# Reading a minibinder's interface, mutation by mutation

The starting design is an 81-residue helical minibinder that rests two helices against a nucleotidyltransferase domain-containing protein from an unclassified Pyrobaculum. Every structure and binding outcome here is computed, not measured.

Target sequence: MYVERGLRWREVLERWRLYVERLCRRARELLGEVRVVVFGSVARGDWSADSDIDVLVISPNAPEDPWERAKVAAALREAAGEAAALLELHIVRPEQYLGWYKRFIDAEVEVC

Starting binder: NSRRRRRRRRRLEIRIFFLEVLVYMIKNRIYYLFGGLPRRARAGHGGDRRSRIKIIIIRILFRIKRVLRRLIRILRRKLAQ

Backbone model:
């Protein structure tokens, strides 16, 4: 059981882009103008079966209220299907991305 | 029993949701404190005592956020079982 579950997560991580593309479509429905960027170990290519998929969802329409952002995050996680448990979602406005996240990201993959 | 399993799953989802809200609140606070630093302090070129205190607070908030992210990760993987 543990071995099969570890292989399942590896299989999900190997196909991470498929799931994030589903997330992209849902993000456009909810927020309109968005950019979805994967960073961290997945973007560097050095992930393990224990890795999260770090996802930035960048939109001028992202809510500032933490409760509303958590609701958006929940909807996007649901859209991601089998990858849902692996997602670390960062829902931000462009100024938060430029002012904070961009300075710490060493590798990124723009999905949409 | 599918009803009991659904109730347990829902309780876990609610717990995870509130933890996510807390994480976003902490992120907002970090962003606010970082944006209130002078440019020299943001670039790591030293700073006055107020800037040093804000940086300490930012580091503490980062550690709290990391602990919460690990807890959320554990709970989400449990939910996926």
């Amino acid at each position: 059981m543990y071995v099969e579950r570890g292989l399942r997560w590896r299989e999900v991580l190997e196909r991470w882009r498929l799931y994030v593309e589903r997330l992209c479509r849902r993000a456009r429905e909810l927020l309109g103008e968005v950019r979805v960027v994967v960073f961290g170990s997945v973007a560097r290519g050095d992930w393990s079966a224990d890795s999260d998929i770090d996802v930035l969802v960048i939109s001028p329409n992202a809510p500032e209220d933490p409760w509303e952002r958590a609701k958006v995050a929940a909807a996007l996680r649901e859209a991601a299907g089998e990858a849902a448990a692996l997602l670390e979602l960062h829902i931000v406005r462009p100024e938060q991305y430029l002012g904070w996240y961009k300075r710490f990201i060493d590798a990124e993959v723009e999905v949409c | 029993n599918s009803r009991r399993r659904r109730r347990r799953r829902r309780r876990l989802e609610i717990r995870i949701f509130f933890l996510e809200v807390l994480v976003y609140m902490i992120k907002n606070r970090i962003y606010y404190l970082f944006g209130g630093l002078p440019r020299r302090a943001r670039a790591g070129h030293g700073g006055d005592r107020r800037s040093r205190i804000k940086i300490i607070i930012i580091r503490i908030l980062f550690r709290i956020k990391r602990v919460l992210r690990r807890l959320i990760r554990i709970l989400r993987r449990k939910l996926a079982q």

The binder's helix 1 runs from the target's Trp67 to its Trp100, making mostly hydrophobic contacts. Helix 3 points arginines at the target's loop from Asp50 to Asp52 and at its strand residue Glu88. Each variant is built from, and compared with, the working design, meaning the best one so far.

## Helix 1 and the target's arginines

Is the Asn28Asp variant predicted to bind more strongly? Yes, it appears to. The binder's Asn28 hydrogen-bonds to the target's Arg69 and Glu64 backbone. Aspartate, similar in size but negatively charged, trades those bonds for a salt bridge with Arg69, which probably explains the gain. This variant becomes the working design.

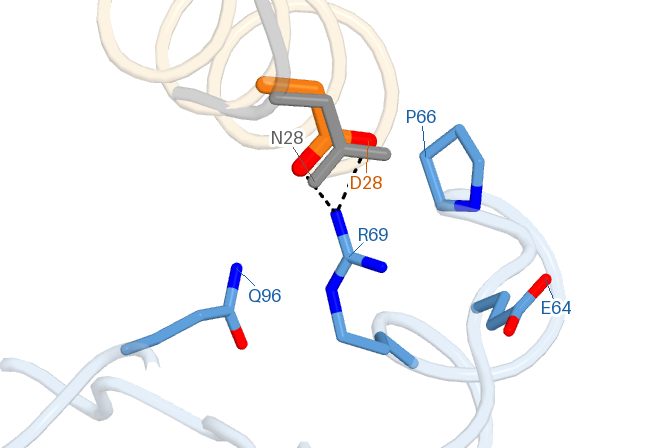
Asn28Asp near the target's Glu64, Pro66, Arg69 and Gln96, with the old side chain gray, the new one orange and target residues blue. Each close-up shows one of several predicted models, with close polar atoms joined by dashes; the discussion ignores those that don't recur across predictions.

Does Glu20Asp bring stronger binding? No, predicted binding weakens sharply. The binder's Glu20 only grazes the target's Arg77 in the working design, yet shortening it by one carbon leaves no reliable pose. Reach may matter here, though so light a contact hardly explains the size of the loss.

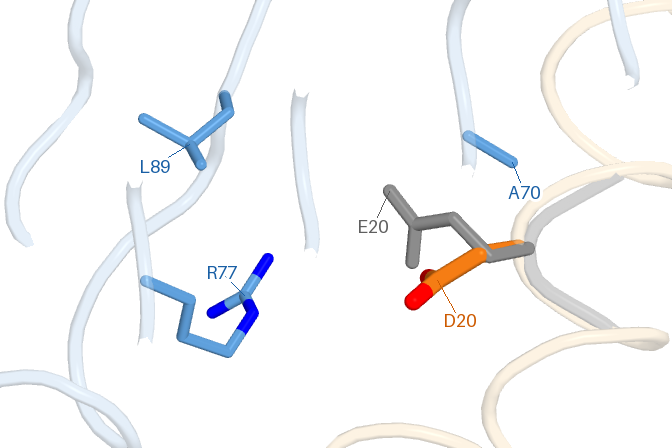
Glu20Asp laid onto the earlier pose, beside the target's Ala70, Arg77 and Leu89.

Would Glu20Asp together with Tyr31Trp compromise the binder's hold? Yes, severely, in the prediction. The pose shifts, and the binder's Asp20 bridges to the target's Arg77 but lies near the like-charged Glu78. Position 31 leaves the target's Gln96 and Trp100 for His90, Tyr101 and Phe104. Since Glu20Asp also fares badly alone, the tryptophan need not be at fault.

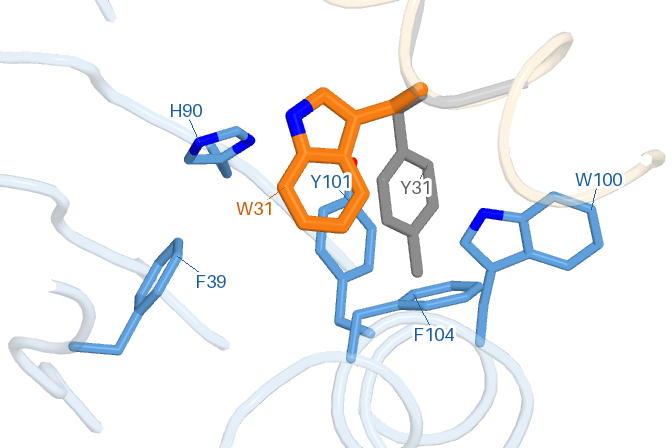
Tyr31Trp with the old binder laid onto the new pose, near the target's His90, Trp100, Tyr101 and Phe104.

Would Asp28Glu with Arg73Gly disrupt binding? Yes, modelled binding is badly disrupted. The binder's Glu28 still pairs with the target's Arg69, but Gly73 gives up the arginine's salt bridge to Asp52 and hydrogen bond to the Asp50 backbone. The pose shifts, taking the binder's Phe17 off the target's Trp67. Either mutation could be responsible.

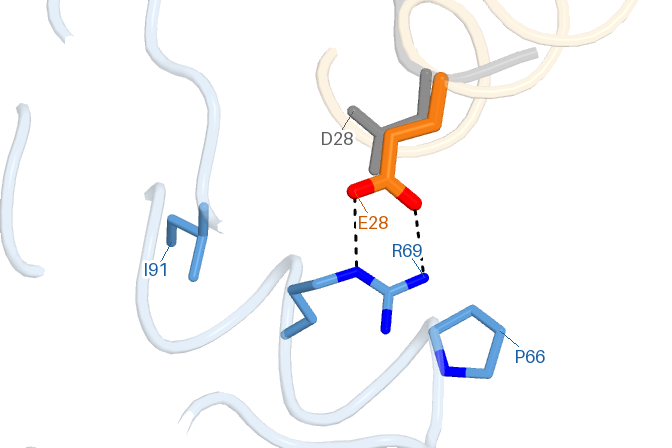
Asp28Glu with the old binder laid onto the new pose, near the target's Pro66, Arg69 and Ile91.

Would Asp28Glu alone be a step backward? Yes, predicted binding worsens greatly. The glutamate keeps the salt bridge with the target's Arg69 and adds a hydrogen bond to Gln96, so the contacts do not explain the drop. Perhaps the shorter, less flexible aspartate fits the gap better.

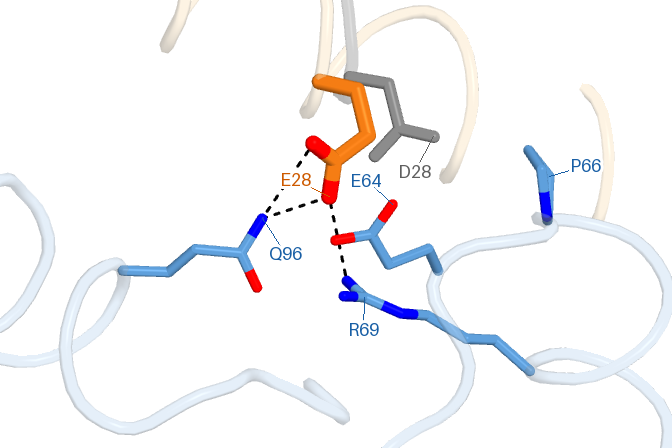
Asp28Glu among the target's Glu64, Pro66, Arg69 and Gln96.

Is a variant with Val21Arg and Lys27Leu predicted to bind more strongly? No, it appears far weaker, with no dependable pose. The binder's Val21 normally nestles against the target's Pro66 and Trp67, a nonpolar spot that may not accommodate a long, charged arginine. Leucine also cannot make Lys27's hydrogen bond to the target's His90, and the two effects cannot be separated.

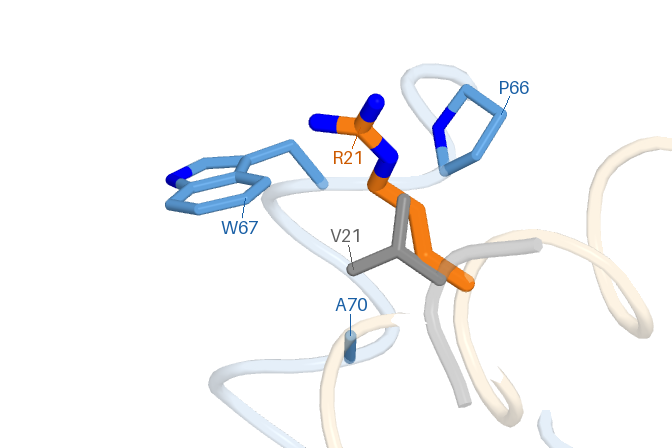
Val21Arg beside the target's Pro66, Trp67 and Ala70.

## Helix 3 and the target's strand

Do Arg69Tyr and Arg77Val strengthen binding? No, computed binding falls steeply. The binder's Tyr69 still leans on the target's Glu88 but cannot form the arginine's salt bridge. Val77 loses the links to the target's Asp52 and Ser51 backbone and merely brushes Ala85. Removing two positive charges from this acidic area may be the cost.

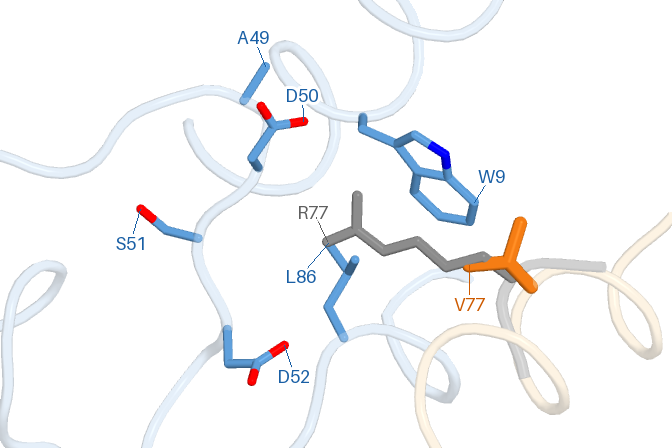
Arg77Val near the target's Trp9, Asp50, Ser51 and Asp52.

Would Lys65Gln with Arg69Tyr compromise the hold? Unlikely; it is predicted to tighten. The binder's Tyr69 now lies along the target's Glu88, Leu89 and His90, hydrogen-bonding to His90 and the Leu89 backbone. Gln65 lightly touches His90 and Tyr101, where the lysine had no steady partner.

The ring's fit may outweigh the lost salt bridge, though neither mutation is isolated. Tyrosine at 69 is evidently acceptable, which casts suspicion on the earlier Val77. Both mutations join the working design.

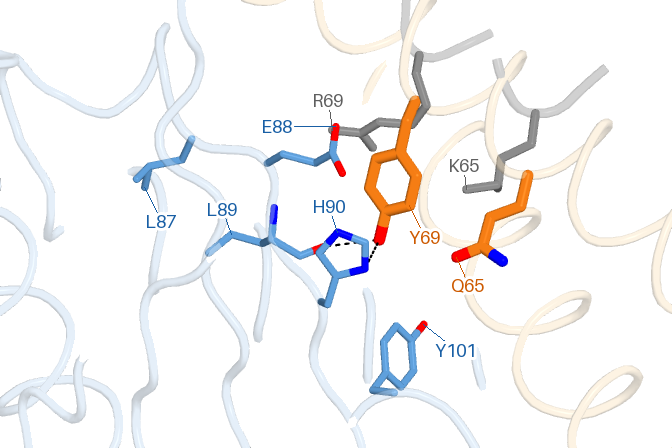
Arg69Tyr and Lys65Gln beside the target's Glu88, Leu89, His90 and Tyr101.

Would Gly35Gln with Tyr69Phe disrupt binding? No, predicted binding improves. Without the hydroxyl, the binder's Phe69 gives up the tyrosine's hydrogen bonds and settles against the target's Asp52 and Glu88, while the binder's Lys27 gains a salt bridge to Glu88. Gln35 only skims the target's Gly99, but may steady helix 1 better than glycine. The credit cannot be divided, and both are carried forward.

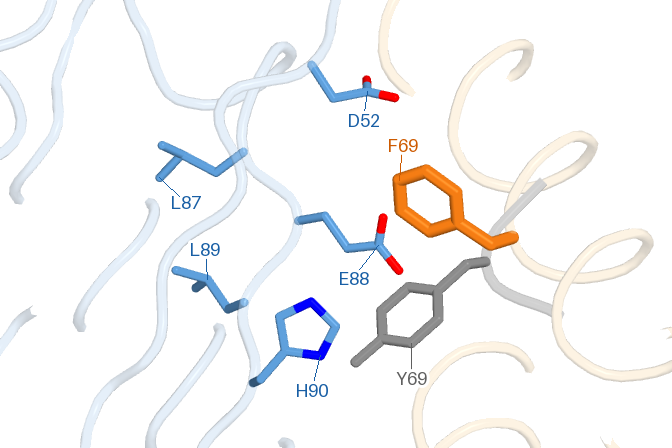
Tyr69Phe near the target's Asp52, Glu88, Leu89 and His90.

Would Glu13Arg with Ala80Gln be a step backward? No, the prediction suggests standing still. The binder's position 13 has no lasting target contact with either residue. Gln80 exchanges alanine's contact with the target's Trp9 for packing on Ala85 and hydrogen bonds to the Glu82 and Ala85 backbones, apparently an even trade. The working design is unchanged.

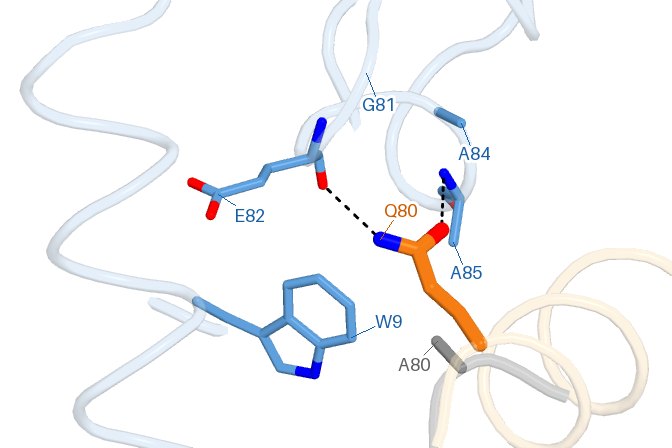
Ala80Gln near the target's Trp9, Glu82 and Ala85.

Are the reversions Gln35Gly and Phe69Arg predicted to strengthen binding? No, it appears weaker. The binder's Arg69 regains its salt bridge with the target's Glu88, but the binder's Lys27 and Arg66 both lose theirs, so the arginine may simply displace its neighbors. Gly35 also gives up the light touch on the target's Gly99 and could share the blame.

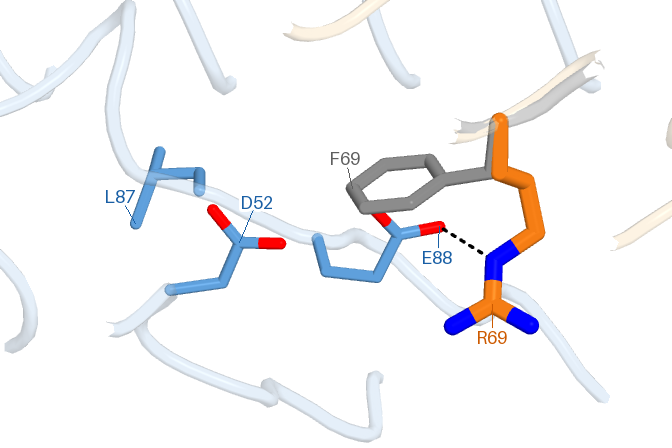
Phe69Arg beside the target's Asp52, Leu87 and Glu88.

## The aromatic and charged residues of helix 1

Do Phe17Asp and Gln81Asn bring stronger binding? No, modelled binding weakens. The binder's Phe17 covers the target's Trp67, Ala70 and Lys71, whereas the small, charged aspartate holds none of them. Asn81 only brushes the target's Arg5 and Arg8, where glutamine rested on Arg5. The lost aromatic packing seems the likelier cause.

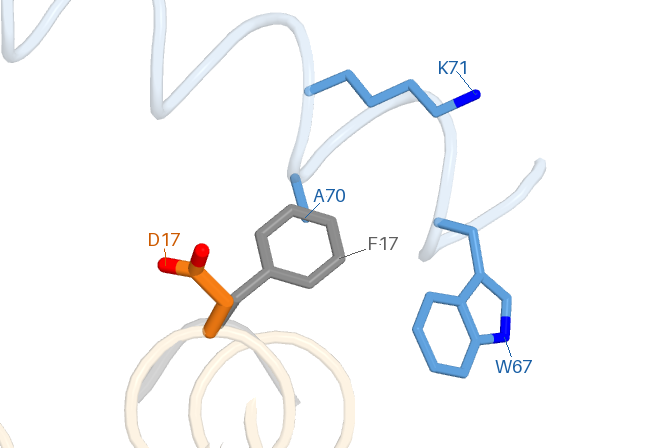
Phe17Asp beside the target's Trp67, Ala70 and Lys71.

Would Glu20Phe with Phe34Met compromise the hold? Yes, it is predicted to suffer badly, and no convincing pose emerges. In the working design, the binder's Glu20 now forms a salt bridge with the target's Arg77, which phenylalanine cannot do. Methionine also removes the ring resting on the target's Trp100 and Arg103, so either change may contribute.

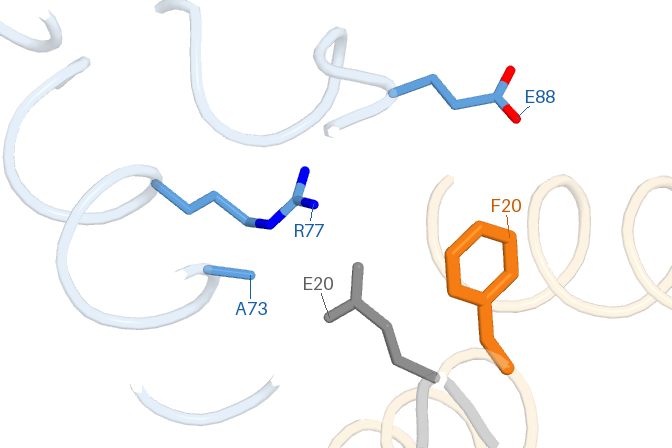
Glu20Phe laid onto the earlier pose, near the target's Ala73, Arg77 and Glu88.

Would Tyr31Trp alone disrupt binding? No, predicted binding looks undisturbed. The larger ring keeps the target's Gln96 and Trp100 and extends to Glu95 and Gly99, while the binder's Lys27 loses its bridge to Glu88. This further points to Asp20 in the earlier pairing, but with no gain here, Tyr31 stays.

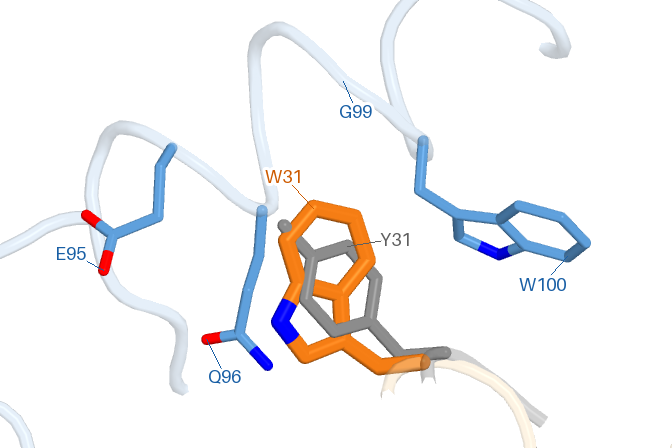
Tyr31Trp against the target's Glu95, Gln96, Gly99 and Trp100.

Would Lys27Asp be a step backward? Yes, computed binding worsens. The binder's lysine engages the target's Glu88 and His90, whereas aspartate hydrogen-bonds to Tyr101 instead. The binder's Tyr31 also slips off the target's Trp100. A negative charge near Glu88 is plausibly unwelcome.

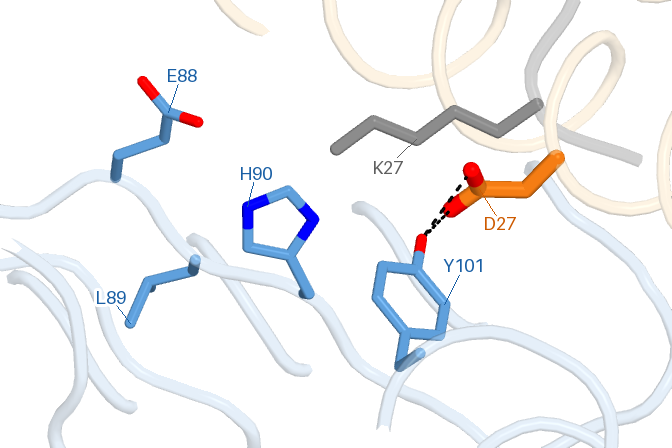
Lys27Asp near the target's Glu88, His90 and Tyr101.

## The target's acidic loop and its surroundings

Is a variant with Phe69Val and Arg77Thr predicted to bind more strongly? No, it appears comparable and is not kept. The binder's Val69 retains contact with the target's Glu88. Thr77 leaves the loop for the target's Trp9, while the binder's Arg73 takes over the hydrogen bond to the Ser51 backbone. That substitution may cushion the loss, and it shows that neither the ring at 69 nor the arginine at 77 is indispensable.

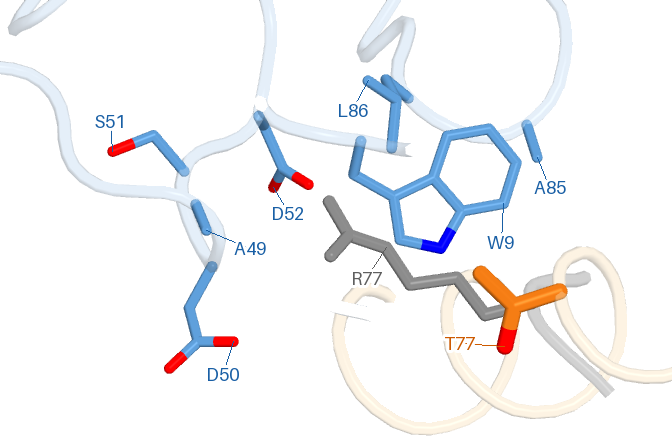
Arg77Thr near the target's Trp9, Asp50, Ser51 and Asp52.

Do Lys27Thr and Arg42Ile bring stronger binding? No, the prediction roughly matches the working design, which stands. The binder's Thr27 drops the bonds to the target's Glu88 and His90 and just reaches Tyr101. Ile42, in helix 2, loses a backbone hydrogen bond to the target's Arg103. Because a neutral residue is tolerated at 27, aspartate's trouble probably comes from its charge more than from the missing lysine.

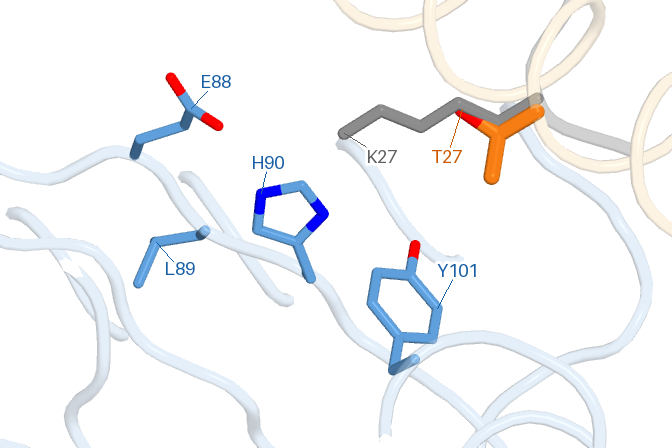
Lys27Thr beside the target's Glu88, His90 and Tyr101.

Would Glu20Lys with Arg73Lys compromise the hold? Yes, drastically, according to the prediction, which gives no trustworthy pose. The binder's Lys20 would face the target's Arg77 with a like charge in place of a salt bridge. Lys73 keeps a positive charge for the target's Asp52, so the reversal at 20 is the stronger suspect.

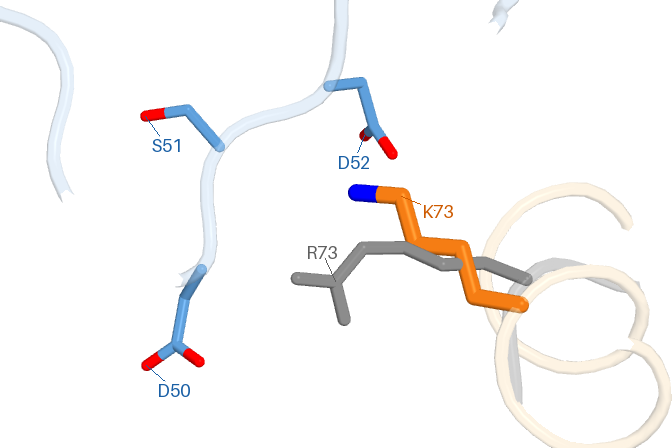
Arg73Lys laid onto the earlier pose, beside the target's Asp50, Ser51 and Asp52.

Would Tyr31Phe with Arg73Met disrupt binding? No, modelled binding looks about the same, and neither is adopted. The binder's Phe31 keeps the target's Gln96 and Trp100 without needing a hydroxyl. Met73 replaces the arginine's polar bonds with packing against the target's Asp52, Leu86, Leu87 and Glu88, while the binder's Arg77 picks up the Asp50 backbone. Once again, one arginine seems to cover for the other.

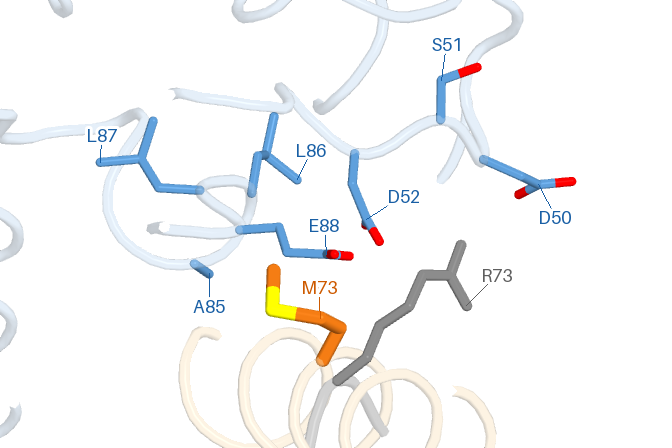
Arg73Met near the target's Asp52, Leu86, Leu87 and Glu88.

## What this target wants

The best design carries Asn28Asp, Gly35Gln, Lys65Gln and Arg69Phe. It is predicted to bind far better than the starting design, with a confidently modelled interface.

Final binder: NSRRRRRRRRRLEIRIFFLEVLVYMIKDRIYYLFQGLPRRARAGHGGDRRSRIKIIIIRILFRIQRVLFRLIRILRRKLAQ

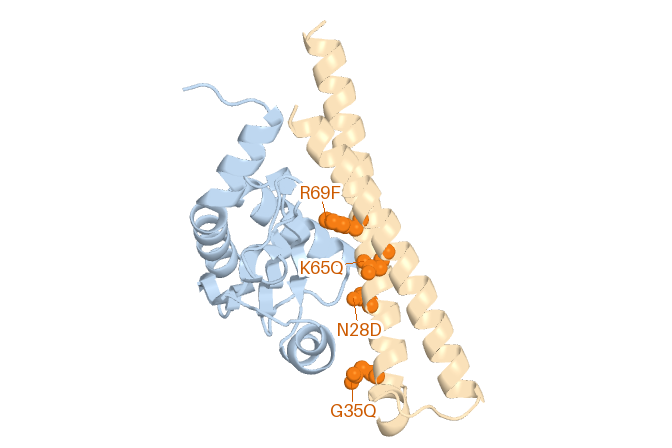
The final complex, with the target pale blue, the binder pale orange and side chains that differ from the start as orange spheres.

The predictions favor two precisely sized acids on the binder's helix 1: glutamate at 20 facing the target's Arg77, and aspartate at 28 facing its Arg69. Exchanging either acid for the other is very costly, and every variant that alters Glu20 fares far worse.

They also favor keeping the hydrophobic face. The binder's Phe17, Val21 and Tyr24 cover the target's helix from Pro66 to Ala73, while an aromatic at 31 and Phe34 meet its Trp100. Tyrosine, phenylalanine and tryptophan all serve at 31. Charges at 17 or 21 look risky, although each is tested only alongside another mutation. Position 27 accepts lysine or threonine, but aspartate is best avoided.

On helix 3, the predictions lean toward an uncharged side chain at 69 against the target's Glu88, with phenylalanine and valine both serving in designs that have glutamines at 35 and 65. The binder's Arg73 and Arg77 hold the target's acidic loop, and either can be replaced in some combinations, though the variants with Gly73 or Val77 do poorly. Extra contacts alone promise little, since several variants add them without any predicted gain.